Client: Much of this site on phosphohistidine phosphatase, a bacterial enzyme, consists of loops that mix charged side chains with greasy ones. How can a small binder satisfy both kinds?

The target: MTKRLTLLRHAKSSWRDPDLTDFDRPLNKRGQRDAPMMGRRLAKRGFAPDLFLVSPALRTRLTAEIIAEQLEVDIGKLSFDHGIYLAGAHELINLLRCIDEQLQDVLLIGHNPGITDLANYLVGACIENVPTCGVFSVSLPITSWRDLEGTAGNLLFYDYPKKHIEP

The starting 77-residue minibinder: NLEEEKYVLSKYVYLYSKKLFRKILEIFKKVFSKELREEFEKVLFSNSFEKILKFFSKFSKKEVRKFRFEFAKFFDA

Computed backbone of the complex, before any changes:
Amino acid sequence: MTKRLTLLRHAKSSWRDPDLTDFDRPLNKRGQRDAPMMGRRLAKRGFAPDLFLVSPALRTRLTAEIIAEQLEVDIGKLSFDHGIYLAGAHELINLLRCIDEQLQDVLLIGHNPGITDLANYLVGACIENVPTCGVFSVSLPITSWRDLEGTAGNLLFYDYPKKHIEP
Amino acid sequence: NLEEEKYVLSKYVYLYSKKLFRKILEIFKKVFSKELREEFEKVLFSNSFEKILKFFSKFSKKEVRKFRFEFAKFFDA
Repeated sequence: MTKRLTLLRHAKSSWRDPDLTDFDRPLNKRGQRDAPMMGRRLAKRGFAPDLFLVSPALRTRLTAEIIAEQLEVDIGKLSFDHGIYLAGAHELINLLRCIDEQLQDVLLIGHNPGITDLANYLVGACIENVPTCGVFSVSLPITSWRDLEGTAGNLLFYDYPKKHIEP
Repeated sequence: NLEEEKYVLSKYVYLYSKKLFRKILEIFKKVFSKELREEFEKVLFSNSFEKILKFFSKFSKKEVRKFRFEFAKFFDA
């Protein structure tokens, strides 16, 4: 039995208002375009995670809400964990080891460099930078989330806005 | 909240410090004086979140935001 973990970096955020804290920065126009587009691509794949694990920052929350809308996922499947906010790869691994063992297919929505570093760690890749709204999905040959560290994942797909921009 | 902004900036600098050491120094040079560059380089090389946070704790809101702005051009985290 395998687990599936999908990593998503939030859609592009706005720097327009310098008085906002980092936590409160919203999506910019690019992010508002990209998130629904990537949600539709995920829907075409039949992507149906058991749970969204989401950083509570505004940009990650907005991204998650847009993706959930495109996938027609109930908002009750969104779980916010402050530990994801600006987490490095090690912090993300530790958090994932503690999630409900009944979860089989989890979407984690967070921030770089933690998302990129974790993606590379899981499959032995050398991606320089997972772009905003990039989606990196892996299968993990584990039956318990506690075994996440020290496992070699298999890439299921890697997609991002500029890879296939279509009208 | 300036303390939160300093914490967030310090966390980003820490998370990127090993991979992008020279780029972070380049960004620092755009914002801060020559006298601070040597101190920052030592702090950054230490790869210690606590030392990085302590270093940024002494700066004004304007200075922190200017560095954040230059940092964001490269690292939209």

Consultant: It has to cover nonpolar surface without burying charges that lack partners. Every structure and binding outcome here is computed, not measured. Each design modifies the best design so far and is compared with it.

Client: What's the verdict on A72H+A77L?

Consultant: Favourable: predicted binding improves greatly, so both mutations stay. In the binder's helix 5, histidine keeps alanine's packing against the target's Trp15 and adds a hydrogen bond. At the binder's C-terminus, the backbone of Leu77 bonds to the target's His10 and Arg25, where that of Ala77 bonded to His10 and Arg59. Either mutation could supply the gain.

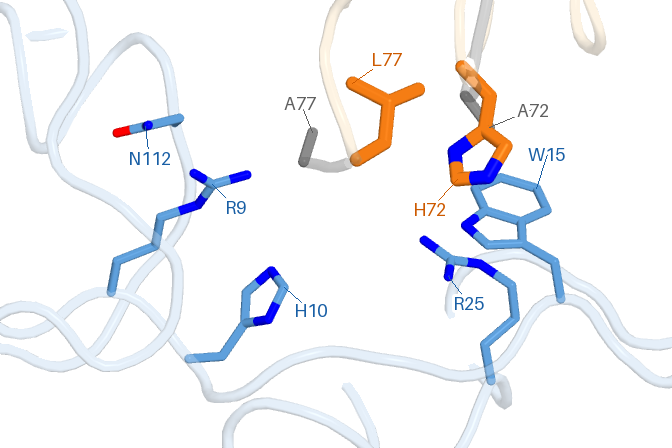
A77L and A72H near the target's His10, Trp15 and Arg25, with old side chains gray, new ones orange and target residues blue. Only one of the repeated predictions is pictured each time, with dashes for its possible hydrogen bonds; the discussion ignores those that don't recur across predictions.

Client: True or false: V8I+H72S would favour binding.

Consultant: False; it is predicted to disfavour binding. Ile8, in helix 1, adds the target's Tyr85 to valine's contacts with Asp22 and Leu86. Ser72 still touches the target's Trp15 but lacks histidine's hydrogen bond. That loss may matter, though the extra bulk at position 8 could also hurt.

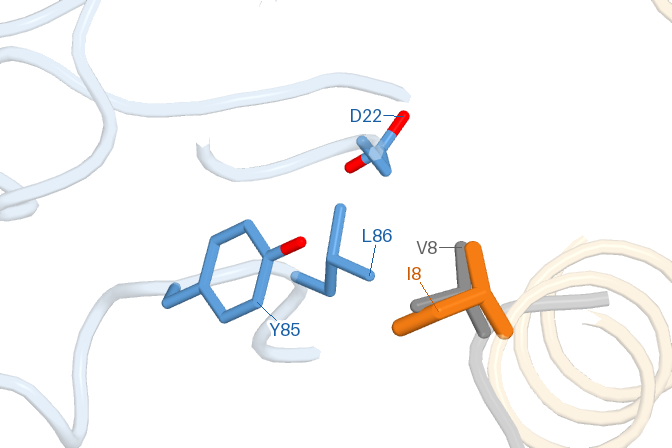
V8I beside the target's Asp22, Tyr85 and Leu86.

Client: Could R68M give the binder a tighter hold?

Consultant: Yes, the predicted hold is tighter, and Met68 stays. Both side chains pack from helix 5 against the target's Trp15, so the contacts alone don't explain it. Methionine may cover the ring without the cost of stripping water from a charge.

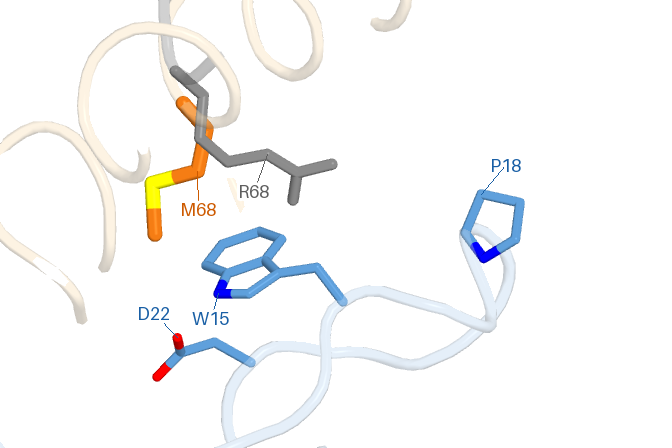
R68M with the target's Trp15, Pro18 and Asp22.

Client: Is K11M+L77K better, worse or the same?

Consultant: Far worse, by prediction. In helix 1, Met11 gives up lysine's salt bridge to the target's Glu91 and only grazes Leu86. Lys77 loses leucine's packing on the target's Trp15 and its backbone bonds to His10, Arg25 and Arg59. The binder's Asp76 loses its anchors too. This positive pocket plausibly repels lysine, though both mutations may contribute.

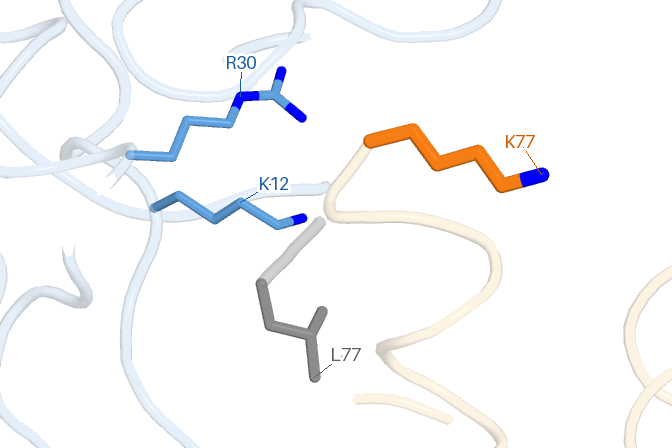
L77K near the target's Lys12 and Arg30, with the old binder laid onto the new pose.

Client: Does K19Y+L77E make the binder stickier?

Consultant: No, it is modelled as less sticky, despite attractive contacts. Glu77 forms salt bridges with the target's Arg9 and Arg59. In helix 1, Tyr19 replaces lysine's salt bridge to the target's Asp117 with a hydrogen bond and packing, and also touches Pro113. Burying glutamate may cost more than its bridges repay, or Lys19 may be missed.

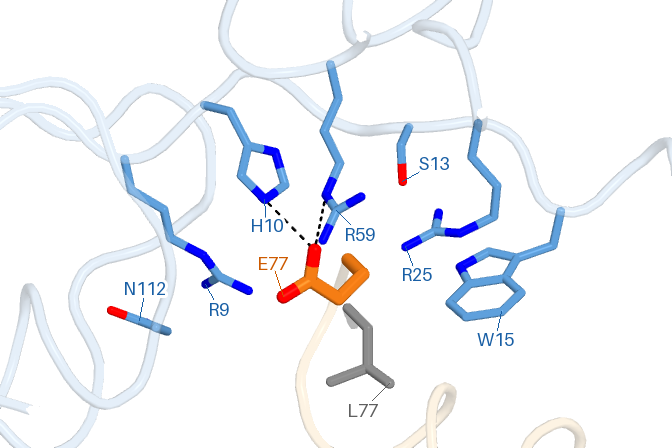
L77E among the target's Arg9, His10, Ser13, Trp15 and Arg59.

Client: Would Y16I be a step backward?

Consultant: Yes, predicted binding worsens greatly. Tyr16, in helix 1, lies against the target's Asn112 and Pro113, while isoleucine reaches only Pro113. The binder's tail also loses contacts with the target's Arg9, Trp15 and Arg59, suggesting that the long, flat ring helps seat the wider interface.

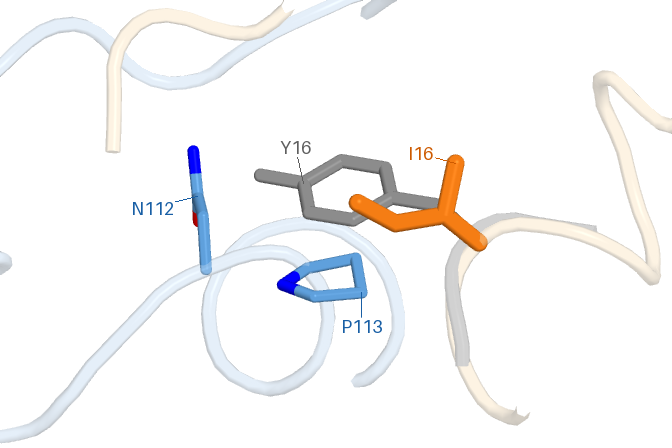
Y16I beside the target's Asn112 and Pro113.

Client: What's the verdict on Y12Q+L15I?

Consultant: Unfavourable, with much weaker predicted binding. Both sit in helix 1. Gln12 still packs on the target's Leu86 and bonds to its backbone, but loses tyrosine's hydrogen bond to Arg59. Ile15 only brushes the target's Pro113, where leucine packed. Either loss of reach could be responsible.

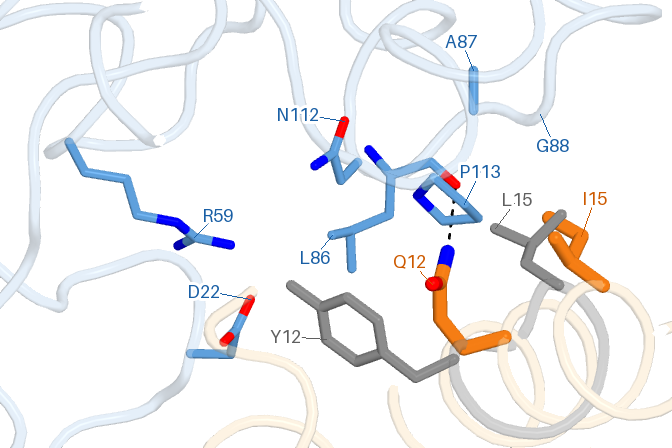
Y12Q and L15I with the target's Arg59, Leu86 and Pro113.

Client: True or false: Y12A would favour binding.

Consultant: False; computed binding falls sharply. Alanine makes no lasting contact, forfeiting both the bond to the target's Arg59 and the packing on Leu86. This isolates position 12, where tyrosine seems valuable for offering a polar tip and a nonpolar ring together.

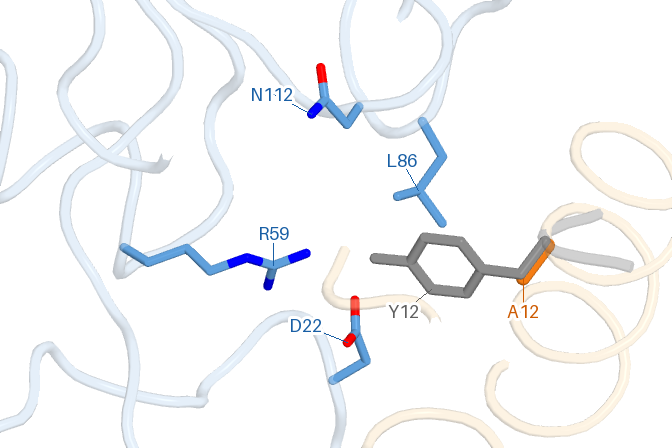
Y12A near the target's Asp22, Arg59, Leu86 and Asn112.

Client: Could Y12A+R65M give a tighter hold?

Consultant: No, the predicted hold is looser. Ala12 again loses tyrosine's contacts. In helix 5, Arg65 skims the target's Pro18 and Asp19, and methionine skims Pro18 and Leu20. The drop is smaller than with Y12A alone, but such faint contacts don't explain why.

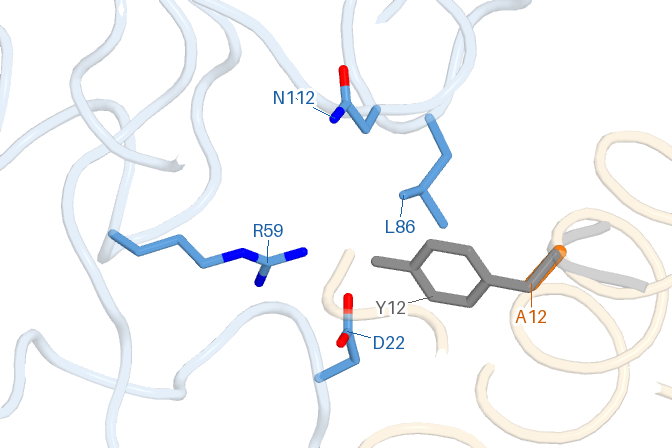
Y12A with the target's Arg59 and Leu86 nearby.

Client: Is F69L better, worse or the same?

Consultant: Better, according to the prediction, so Leu69 is kept. Phenylalanine in helix 5 hardly meets the target's Trp15, whereas leucine packs against it. The smaller side chain may let the binder settle closer, since its Glu5 also gains contacts with the target's Thr21 and Asp22, and its Leu15 with Gly88.

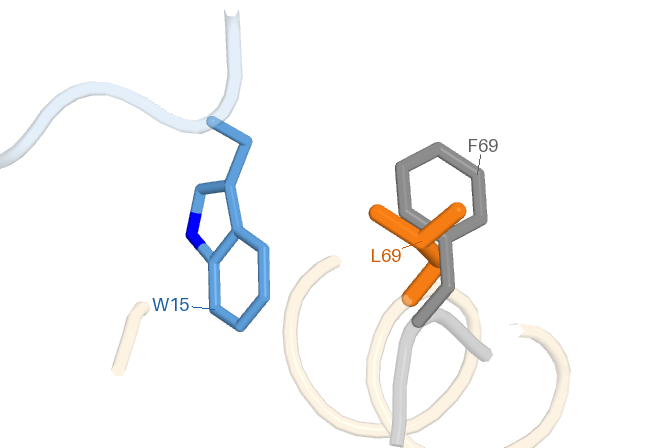
F69L beside the target's Trp15.

Client: Does E38Q+F75Y make the binder stickier?

Consultant: No, it is expected to be less sticky. Position 38, in helix 3, has no stable target contact with either residue. In helix 5, Phe75 bonds through its backbone to the target's Arg9, and Tyr75 loses that bond. The tail may have shifted, but neither mutation can be singled out.

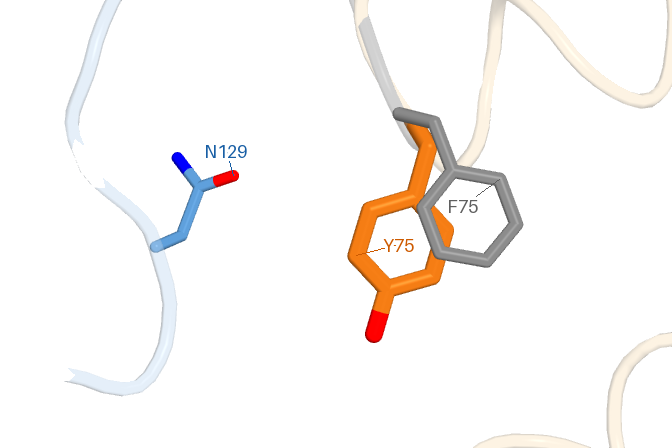
F75Y near the target's Asn129.

Client: Would E63Q be a step backward?

Consultant: No, more like standing still in predicted binding, and Glu63 remains. Neither side chain at this helix 5 position keeps contact with the target, which probably explains why removing the charge matters little.

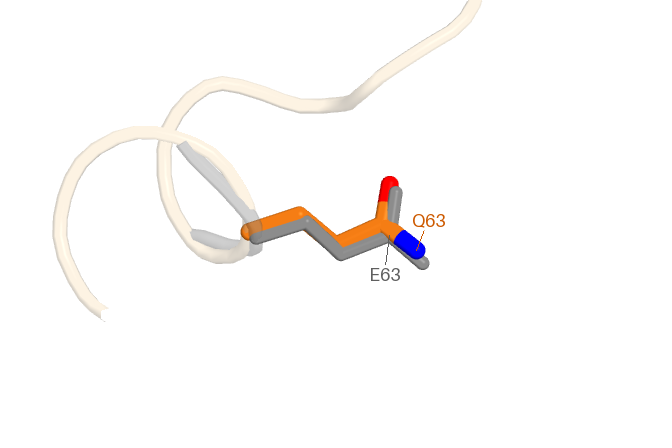
E63Q, with no target residue close enough to draw.

Client: What's the verdict on K11Q+R65K?

Consultant: Neutral. Predicted binding is about unchanged, so neither is adopted. Gln11 trades the salt bridge with the target's Glu91 for packing on Leu86 and a bond to its backbone. Lys65 bonds to the backbone of the target's Pro18, which arginine only grazed. The gains may offset the lost bridge.

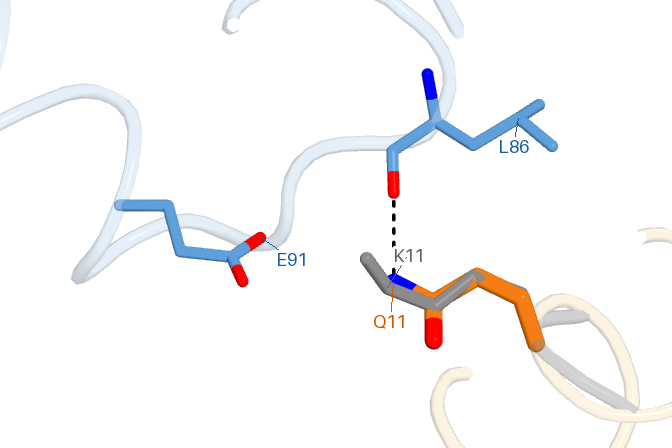
K11Q with the target's Leu86 and Glu91.

Client: True or false: L69M+L77Q would favour binding.

Consultant: False; modelled binding is far weaker. Met69 packs on the target's Trp15 as leucine does. Gln77, however, loses the Trp15 packing and the backbone bonds to the target's His10, Arg25 and Arg59, and merely brushes Lys12. That makes position 77 the likelier cause, perhaps because leucine's packing positions the terminal backbone.

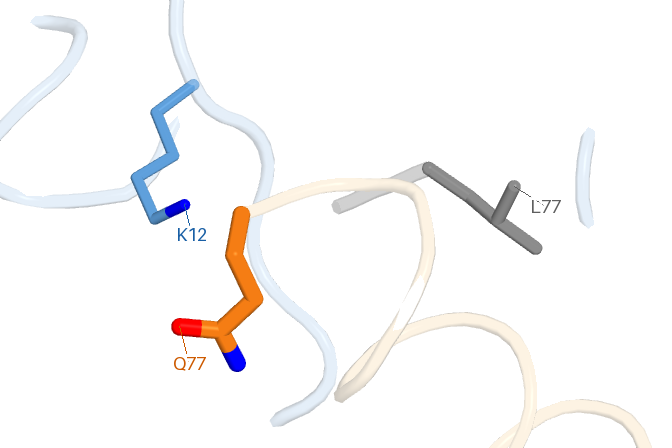
L77Q near the target's Lys12, with the old binder laid onto the new pose.

Client: Could V8A+S10A give a tighter hold?

Consultant: Yes, a tighter hold is predicted, and both are carried forward. Ala8 keeps valine's contact with the target's Asp22 but lets go of Leu86, while the binder's Glu5, Lys11 and Arg65 gain contacts. The binder's position 10 has no steady target contact before or after. Less bulk may allow a closer fit, or the alanines may stabilise helix 1.

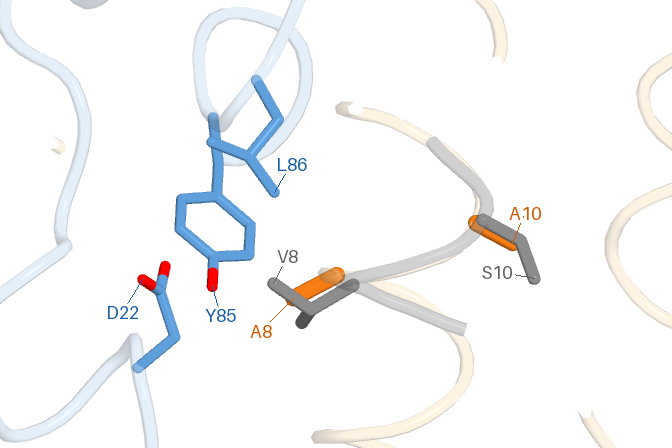
V8A and S10A with the target's Asp22, Tyr85 and Leu86.

Client: Is F71M+F75Y better, worse or the same?

Consultant: About the same in the prediction, so neither is kept. Position 71, in helix 5, makes no lasting target contact with either residue. Tyr75 retains the backbone bond to the target's Arg9 this time, so tyrosine doesn't necessarily break it.

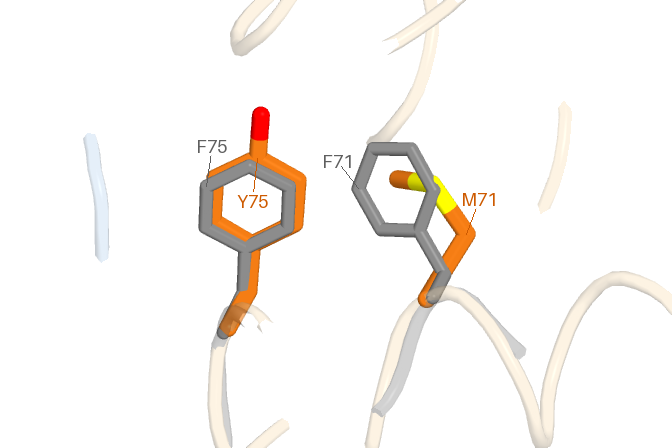
F75Y and F71M, with no target residue close enough to draw.

Client: Which design is best overall?

Consultant: The one carrying V8A+S10A+R68M+F69L+A72H+A77L. It is predicted to bind far better than the start, with a confidently modelled interface.

Its sequence: NLEEEKYALAKYVYLYSKKLFRKILEIFKKVFSKELREEFEKVLFSNSFEKILKFFSKFSKKEVRKFMLEFHKFFDL

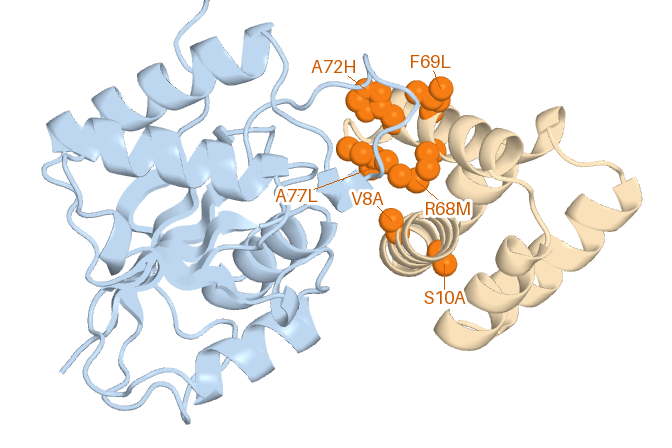
The final complex, with the target pale blue, the binder pale orange and side chains that differ from the start as orange spheres.

Client: So what does this target want from a binder?

Consultant: In helix 1, the predictions most clearly favour Tyr12, spanning the target's Arg59 and Leu86, and Tyr16, covering Asn112 and Pro113. Shortening either is costly. The best design also has Leu15 on the target's Pro113, a small residue at position 8, and Lys11 and Lys19 paired with the target's Glu91 and Asp117, although Gln11 is tolerated alongside Lys65.

Around the target's Trp15, they favour nonpolar Met68 and Leu69 over arginine and phenylalanine, with His72 adding a hydrogen bond. In the tail, the backbone of residues 75 to 77 engages the target's Arg9, His10 and Arg59, while Asp76 pairs with the target's Lys12. The predictions favour keeping leucine at position 77 and avoiding lysine, glutamate or glutamine there, though each of these comes with a second mutation.